Fitting an antibody to the PDZ domain of Syntrophin-1

The PDZ domain of Syntrophin-1 from Caenorhabditis elegans offers a binder a mixed surface: a nonpolar groove between a strand and a helix, bordered by lysines and other polar residues. The chemical problem is to cover such a site while compensating for the water that its charged and polar groups give up.

Target sequence: TVRVVKYDGNGLGISIKGGRDNNMPIVISKIFKGMAADQAGELFLDDVIISVNGENLLDASHEEAVRALKRAGRVVDLQVQYRR

Starting antibody Fv: VH: QVQLQESGPGLVKPSQTLSLTCSFSGFSFSTDYYAIGWIRQPSGKGLEWLAHIQDDGSTFYNPSLKSRLTISKDTSKNQVSLKITSVTAADTAVYFCARNLEFTEYFDSWGQGTLVTVSS VL: DIQMTQSTSSLSASVGDRVTITCRASQSISTNLNWYQQKPGKAVKLLIYWASNLQSGVPSRFSGSGSGTDYTLTISSLQQEDFATYFCQQEFDDPVTFGQGTKLEIK

Predicted starting complex, target first:
């Protein structure tokens, strides 16, 4: 589990791809340099997002994953699985 | 129907600040989870992404231009604005606004573009 | 920045032809590749996202494929309304970048 805390004027700083509707898991597709996720230093491209603040994403659609990340608020606990 | 419409000054003198506004309809930041941003195209050249802004106020800028760009929103008016300071002839382009679902960077709806010419 | 190269700047074809447009990235982009259609005076239209996913409302004659550094857009049977410039775009790294475009001219 990786805890990312957003700060004023910055979002989480990741992009995702995949989901049930694309027949693939939700994975981190981009980490924006200098934003909260990058500064945490524990997230990597192609990591599978298992859950967001306890909400399971293994069978989520892409939009369900976006909603979960949006609802996570300022403190975001990401359970990830290394894919490399 | 999803619509985005750019408005801008048409002509701007060098060293001035270029201000652009994107008005949108057919979707909402808060209920549809979209970001709105700007992409430009100089005449006969490729597209260059500039910036986008999310509902929560998070801003994302092209690093090569970040010092000159400010993106902002007015949610009550369904508008997103971009300012580019200290313009030169290199900033002459067609400016498009476009939306992307938050946490992705493919642009699924675009405006028609507005030409801005930087000339004295 | 990741450089996106479309080696062909213009291409002529006839209605009914199968057309393939290529795009190469300067490094692997893990299928984080999108295709757009641009016609003069009109809004740019998304065709394909993440290399092979067809955007809603886009005709099935459009398809995309590729991996790593090499990607293609295919139009299986060219129609007159397909006259346009086609751009690839990567979303793998910041900033997103676009190819310079391939203009498709219909004979």
């Amino acid at each position: 589990t990786v805890r990312v805390v957003k700060y004023d004027g910055n979002g989480l700083g990741i992009s995702i791809k995949g989901g049930r509707d694309n027949n693939m898991p939700i994975v981190i597709s981009k980490i924006f340099k200098g934003m909260a996720a990058d500064q945490a230093g524990e997230l990597f491209l192609d990591d599978v997002i298992i859950s967001v603040n306890g909400e399971n994403l293994l069978d989520a659609s892409h939009e369900e994953a976006v909603r979960a990340l949006k609802r996570a608020g300022r403190v975001v606990d990401l359970q990830v699985q290394y894919r490399r | 129907q999803v619509q985005l419409q750019e408005s801008g000054p048409g002509l701007v003198k060098p060293s001035q600040t270029l201000s652009l506004t994107c008005s949108f309809s057919g979707f909402s930041f808060s209920t549809d989870y979209y970001a709105i941003g700007w992409i430009r195209q100089p005449s006969g050249k490729g597209l260059e992404w500039l910036a986008h802004i999310q509902d929560d106020g998070s801003t994302f800028y092209n690093p090569s231009l970040k010092s000159r760009l400010t993106i902002s929103k007015d949610t009550s008016k369904n508008q997103v604005s971009l300012k580019i300071t200290s313009v030169t002839a290199a900033d002459t382009a067609v400016y498009f606004c476009a939306r992307n679902l938050e946490f992705t960077e493919y642009f699924d709806s675009w405006g028609q573009g507005t030409l801005v010419t930087v000339s004295s | 920045d990741i450089q996106m190269t479309q080696s062909t700047s213009s291409l002529s074809a006839s209605v009914g032809d199968r057309v393939t447009i290529t795009c190469r990235a300067s490094q692997s982009i893990s299928t984080n590749l999108n295709w757009y259609q641009q016609k003069p005076g009109k809004a740019v239209k998304l065709l394909i996202y993440w290399a092979s996913n067809l955007q809603s409302g886009v005709p099935s004659r459009f398809s995309g494929s590729g991996s790593g550094t090499d990607y293609t857009l295919t139009i299986s049977s060219l129609q007159q309304e397909d006259f346009a410039t086609y751009f690839c775009q990567q979303e793998f790294d910041d900033p997103v970048t676009f190819g310079q475009g391939t203009k498709l001219e219909i004979k």

All structures and outcomes here are computed from predicted complexes and their interfaces, and none is measured. Antibody residues are labelled VH or VL, and numbering runs sequentially along each chain.

1. The first step changes VH Glu102 to Ala and VL Asp93 to Ser. The glutamate lies against target Lys70 in a salt bridge, while the aspartate only grazes target Lys30. The change is predicted to help binding, and it becomes the best design so far. Both new residues make only marginal contact. Elsewhere, VL Tyr49 gains a hydrogen bond to target Asn22, and VH Ser58 loses one to target Gly11. The contacts do not readily explain the gain, and neither mutation can be credited from this step alone.

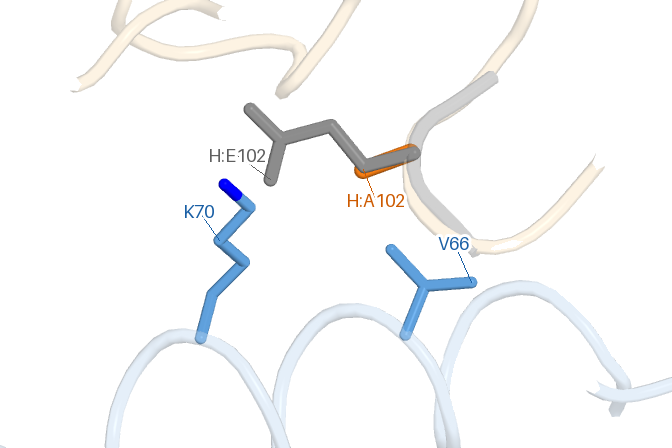
VH Glu102 to Ala beside target Val66 and Lys70, with the old side chain gray, the new one orange and target residues blue. The close-ups each come from a single predicted structure, whose polar contacts are dashed; some don't hold up in repeat predictions, and the text doesn't count them.

2. Next come VH Ala102 to Pro, VL Glu91 to Arg and VL Asp94 to Glu. The alanine brushes target Val66 and Lys70, and the glutamate brushes target Lys30. The aspartate pairs with that same Lys30 and rests on target Phe32. These mutations render the binder far less potent in the prediction and are dropped. VL Glu94 keeps the salt bridge but leaves target Phe32, while VL Arg91, despite a backbone hydrogen bond, brings positive charge close to target Lys30. Repulsion may contribute, as may a proline constraining CDR-H3.

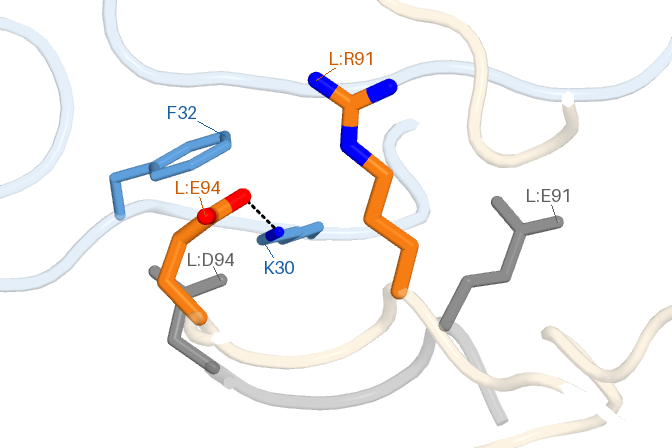
VL Asp94 to Glu and VL Glu91 to Arg, with target Lys30 and Phe32.

3. This step combines VH Ile36 to Val, VH Ser58 to Ile and VL Ser30 to Arg. The first position has no lasting target contact, the second skims the target's Gly9 to Gly11 loop, and the third makes a backbone hydrogen bond to target Lys17. The variant is predicted to engage the target more strongly than the best design so far, and all three mutations are kept. VL Arg30 retains the backbone bond, lies against target Leu45 and forms a salt bridge with target Asp46. This is the most visible change, although it need not be the cause.

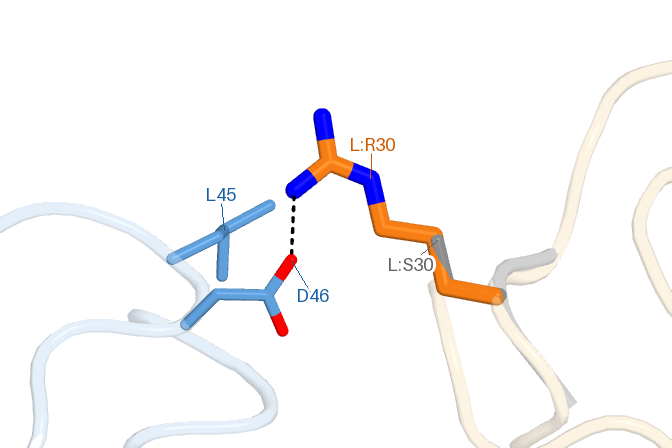
VL Ser30 to Arg, with target Leu45 and Asp46.

4. VL Ser93 to Asp restores the starting residue at a position that just reaches target Lys30. Computed binding strength seems far lower than for the best design so far, so serine stays. No reliable pose emerges to explain the loss. One possibility is that an acid is unwelcome so close to VL Glu91 and VL Asp94. The result suggests that removing this aspartate contributed in step 1.

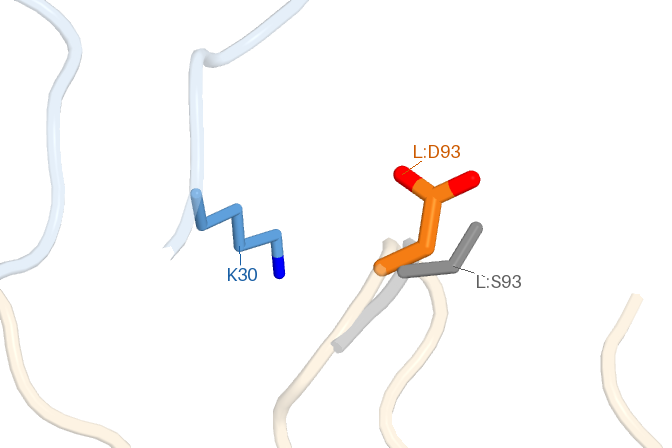
VL Ser93 to Asp near target Lys30, overlaid on the earlier design's pose.

5. VL Asn32 to Leu is paired with VL Trp50 to Lys. The asparagine hydrogen-bonds to target Lys17 and the backbone of target Ser29, and the tryptophan covers target Lys17, Asn22 and His62. In this model, the pair appears to leave the binder much worse at binding, and it is discarded. The variant cannot be placed with confidence. Leucine's side chain cannot hydrogen-bond, and lysine would replace a broad ring with a positive charge near target Lys17, so either could be responsible.

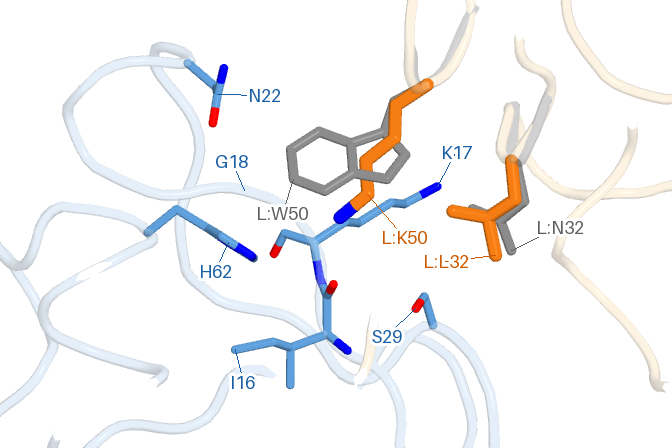
VL Trp50 to Lys and VL Asn32 to Leu on the earlier pose, with target Lys17, Asn22, Ser29 and His62.

6. VH Ile58 to Asn alters a residue in light contact with target Gly9, Asn10 and Gly11. The change is predicted to be about neutral for binding, and isoleucine remains. Asparagine touches the same loop just as lightly, which probably explains why a polar and a nonpolar side chain serve equally well.

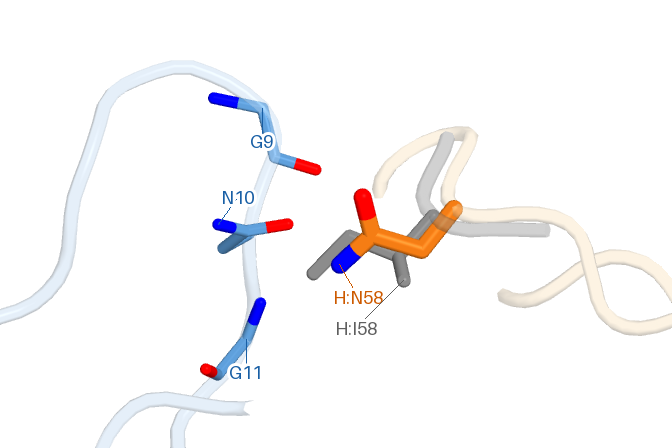
VH Ile58 to Asn, with target Gly9, Asn10 and Gly11.

7. VL Arg30 to Leu replaces the side chain that meets target Leu45 and Asp46. The mutation renders the modelled binder neither clearly more nor less potent, and arginine is retained. Leucine loses those contacts but keeps the backbone hydrogen bond to target Lys17. The salt bridge therefore seems dispensable, perhaps because water solvates its partners nearly as well as they satisfy each other.

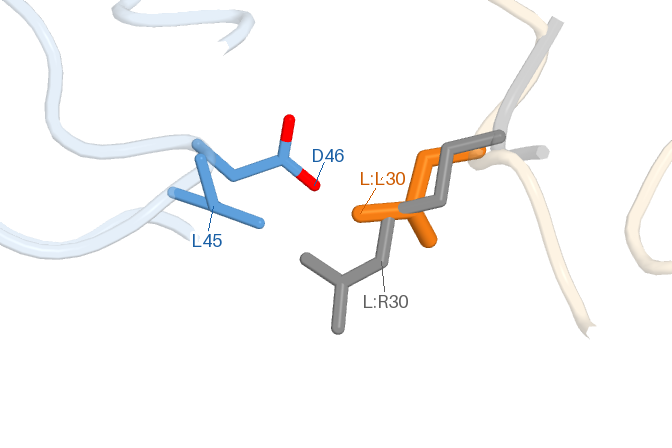
VL Arg30 to Leu, with target Leu45 and Asp46.

8. This step makes VH Glu105 to Met, VL Tyr49 to His and VL Asp94 to Tyr. Both acids pair with target Lys30 and touch target Phe32, while the framework tyrosine hydrogen-bonds to target Asn22. The variant is expected to engage the target far less strongly than the best design so far and is set aside. VL His49 preserves the hydrogen bond and VL Tyr94 still meets target Phe32, but VH Met105 finds no steady contact. Depriving target Lys30 of its acidic partners is a likely cost, and VL Asn32 also loses its hydrogen bonds.

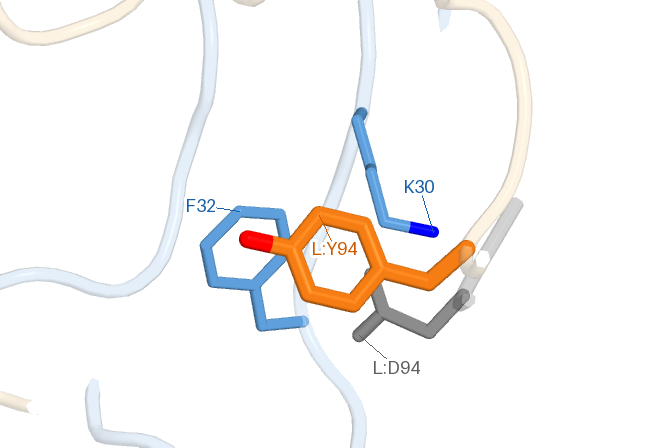
VL Asp94 to Tyr, with target Lys30 and Phe32.

9. VL Arg30 to Ser comes with VL Thr31 to Ser and VL Asn53 to Arg. The arginine reaches target Leu45 and Asp46, the threonine hydrogen-bonds to target Lys17, and the asparagine grazes target Asn22. Predicted binding strength seems far lower than for the best design so far, which stands. VL Arg53 gains contact with target Asn22, but VL Ser30 keeps only its backbone bond, VL Ser31 loses the bond to target Lys17, and VL Asn32 releases target Ser29. Given step 7, this weakened network is a likelier cause than the lost salt bridge alone.

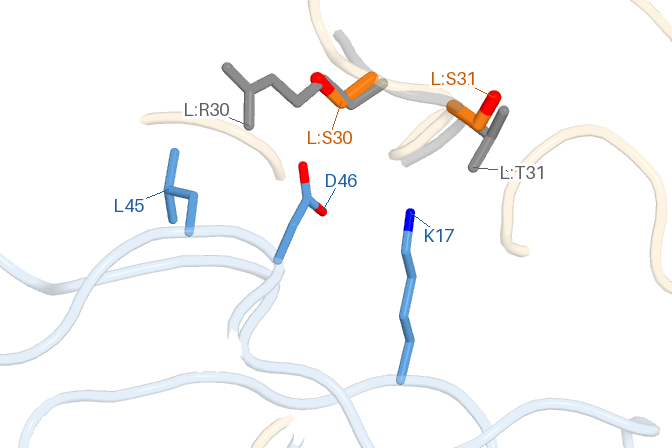
VL Arg30 to Ser and VL Thr31 to Ser, with target Lys17, Leu45 and Asp46.

10. VH Gln54 to Asp changes a CDR-H2 residue that scarcely reaches target Lys70. In this model, the mutation appears to leave the binder better at binding, and it is carried forward. The aspartate forms a salt bridge with that lysine, as VH Asp55 and VH Asp56 also do in this design. Because the mutation comes alone, it earns the credit, and charge complementarity is the probable reason.

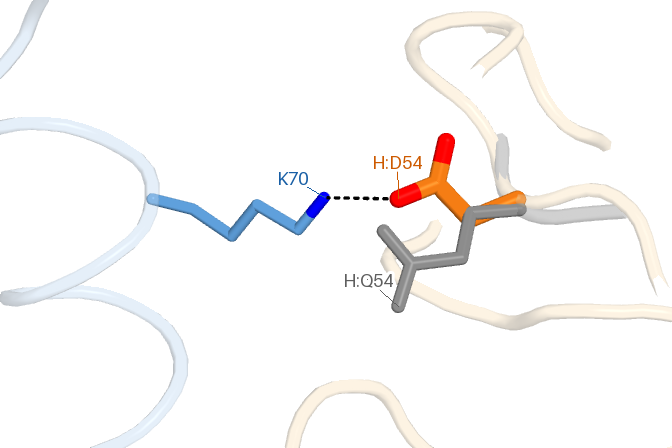
VH Gln54 to Asp, with target Lys70.

11. VH Tyr33 to Met accompanies VH Phe103 to Val. The tyrosine lies along target Val66, Arg67 and Lys70. The phenylalanine sits among target Ile14, Val66, Leu69 and Lys70, its backbone hydrogen-bonded to that of target Ile16. The change is predicted to hurt binding greatly and is not kept. Methionine preserves the helix contacts. Valine keeps the backbone bond and touches target Ile16 and Val66, but falls short of the ring's other partners, so an underfilled groove is the likelier explanation.

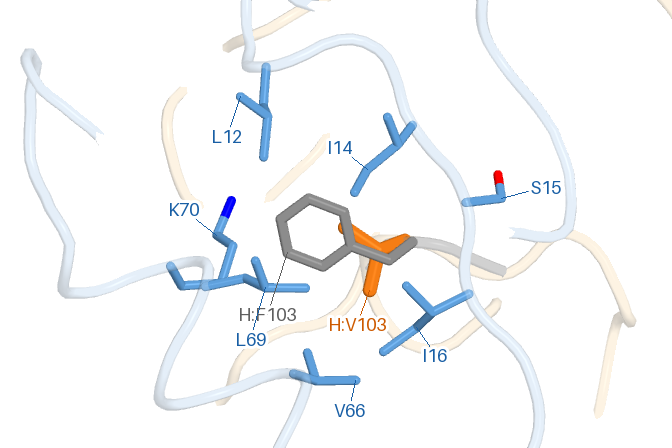
VH Phe103 to Val, with target Ile14, Ile16, Val66, Leu69 and Lys70.

12. VH Asp56 to Tyr replaces a salt-bridge partner of target Lys70. The mutation renders the binder far less potent in the computation, so aspartate stays. With no dependable pose, the new contacts are unknown. Lost charge, added bulk or a reshaped CDR-H2 turn could each account for the result.

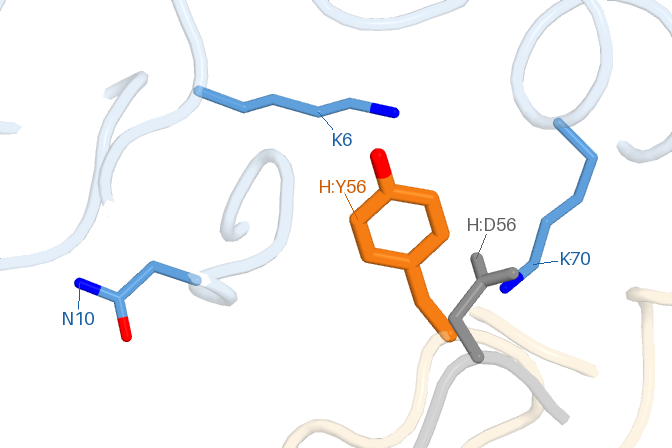
VH Asp56 to Tyr on the earlier pose, with target Lys6, Asn10 and Lys70.

13. VL Glu91 to Trp enlarges a residue that only brushes target Lys30. The variant is predicted to engage the target about as strongly as the best design so far, which keeps its glutamate. Tryptophan is just as marginal a contact. Elsewhere, VH Thr104 and VH Glu105 gain hydrogen bonds, while the latter's salt bridge and some CDR-H2 packing disappear. These shifts may roughly cancel.

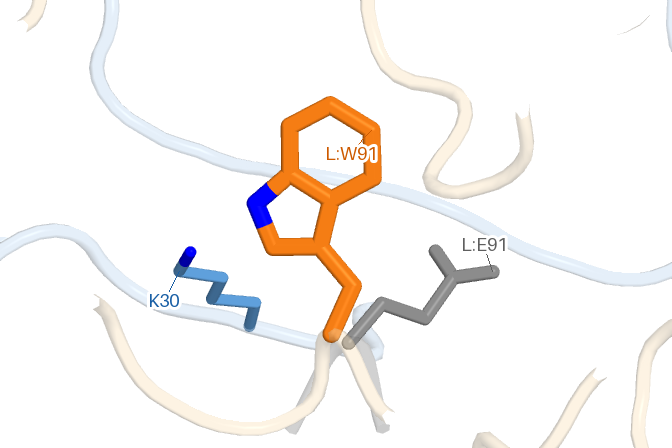
VL Glu91 to Trp, with target Lys30.

14. VH Tyr33 to Gly is combined with VL Asp94 to Asn. The tyrosine rests on the target helix, and the aspartate meets target Lys30 and Phe32. Modelled binding strength seems far lower than for the best design so far, and both mutations are dropped. Glycine makes no steady contact, and the uncharged asparagine only skims the aspartate's former partners. Lost helix packing and the lost salt bridge are both plausible causes.

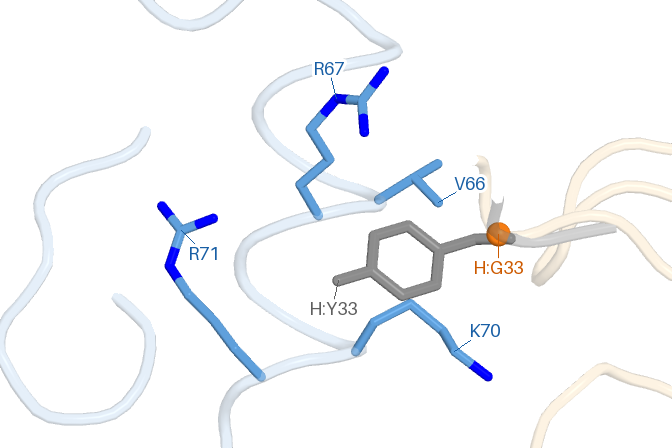
VH Tyr33 to Gly, with target Val66, Arg67, Lys70 and Arg71.

15. VH Phe103 to Arg and VL Glu91 to His alter the ring in the groove and the acid at the edge of target Lys30. In this model, they appear to leave the binder much worse at binding, and neither is adopted. The pose is uncertain. Since VL position 91 accepts tryptophan, suspicion falls mainly on arginine, whose charge would be costly to bury among nonpolar side chains.

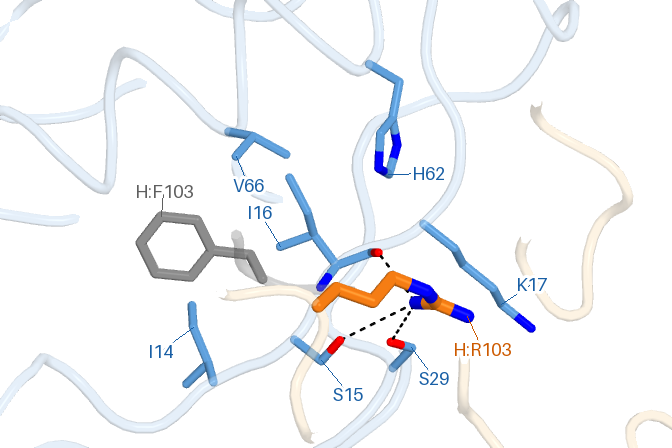
VH Phe103 to Arg on the earlier pose, with target Ile14, Ile16, His62 and Val66.

16. This step makes VH Asp55 to Glu, VH Asp56 to Tyr and VH Phe103 to Pro. Both aspartates pair with target Lys70, and the phenylalanine occupies the groove beside target Ile16. The change is predicted to hurt binding severely and is discarded. No trustworthy pose results. The tyrosine mutation alone suffices for a large loss in step 12, and proline, which lacks both an aromatic ring and a backbone NH, may add to it.

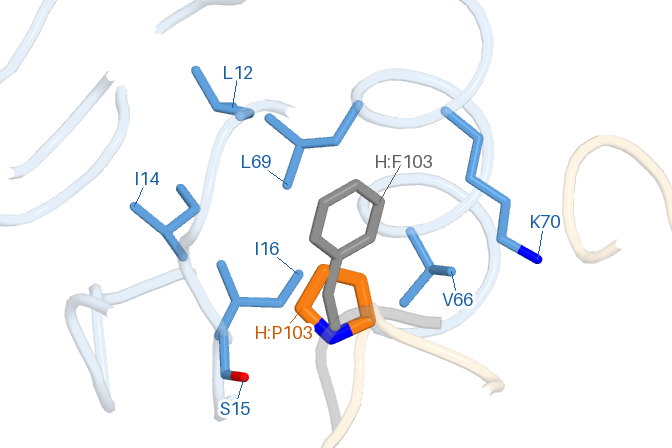
VH Phe103 to Pro, with target Ile14, Ile16, Val66 and Leu69.

The best design overall is the one from step 10, which is predicted to bind far better than the start. In VH it carries Ile36 to Val, Gln54 to Asp, Ser58 to Ile and Glu102 to Ala. In VL it carries Ser30 to Arg and Asp93 to Ser. Its interface is modelled with confidence, although real binding is untested.

Final design: VH: QVQLQESGPGLVKPSQTLSLTCSFSGFSFSTDYYAVGWIRQPSGKGLEWLAHIDDDGITFYNPSLKSRLTISKDTSKNQVSLKITSVTAADTAVYFCARNLAFTEYFDSWGQGTLVTVSS VL: DIQMTQSTSSLSASVGDRVTITCRASQSIRTNLNWYQQKPGKAVKLLIYWASNLQSGVPSRFSGSGSGTDYTLTISSLQQEDFATYFCQQEFSDPVTFGQGTKLEIK

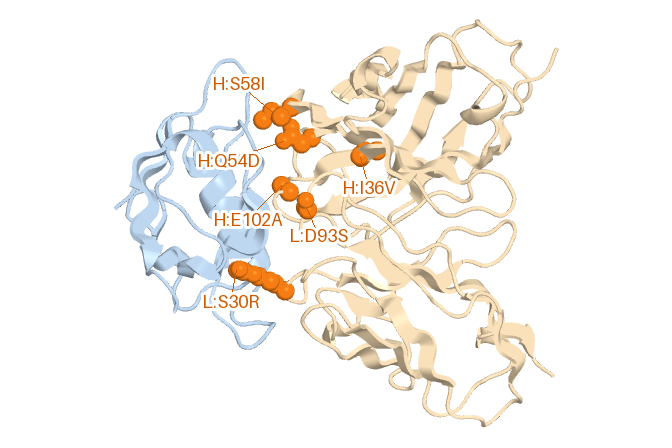
The whole final complex, with the target pale blue, the binder pale orange and side chains that differ from the start as orange spheres.

The predictions favor a nonpolar anchor surrounded by partners for the target's lysines. Phenylalanine at VH 103 fills the groove and pairs its backbone with target Ile16, while a large side chain at VH 33 covers the helix. Aspartates at VH 54 to 56 suit target Lys70, and VH Glu105 and VL Asp94 suit target Lys30. Target Lys17 is served by hydrogen bonds from VL Thr31 and VL Asn32 and by the ring of VL Trp50. Among these preferences, only those at VH 54 and 56 rest on single mutations, and the rest are inferred from contacts and combined changes.

VH 58, VL 30 and VL 91 each tolerate a quite different side chain. The predictions argue against shrinking or charging the groove anchor, stripping the polar partners of target Lys17 or Lys30, and placing positive charge beside either. Acids must still be positioned with care: serine is strongly favored over aspartate at VL 93, even with a target lysine close by.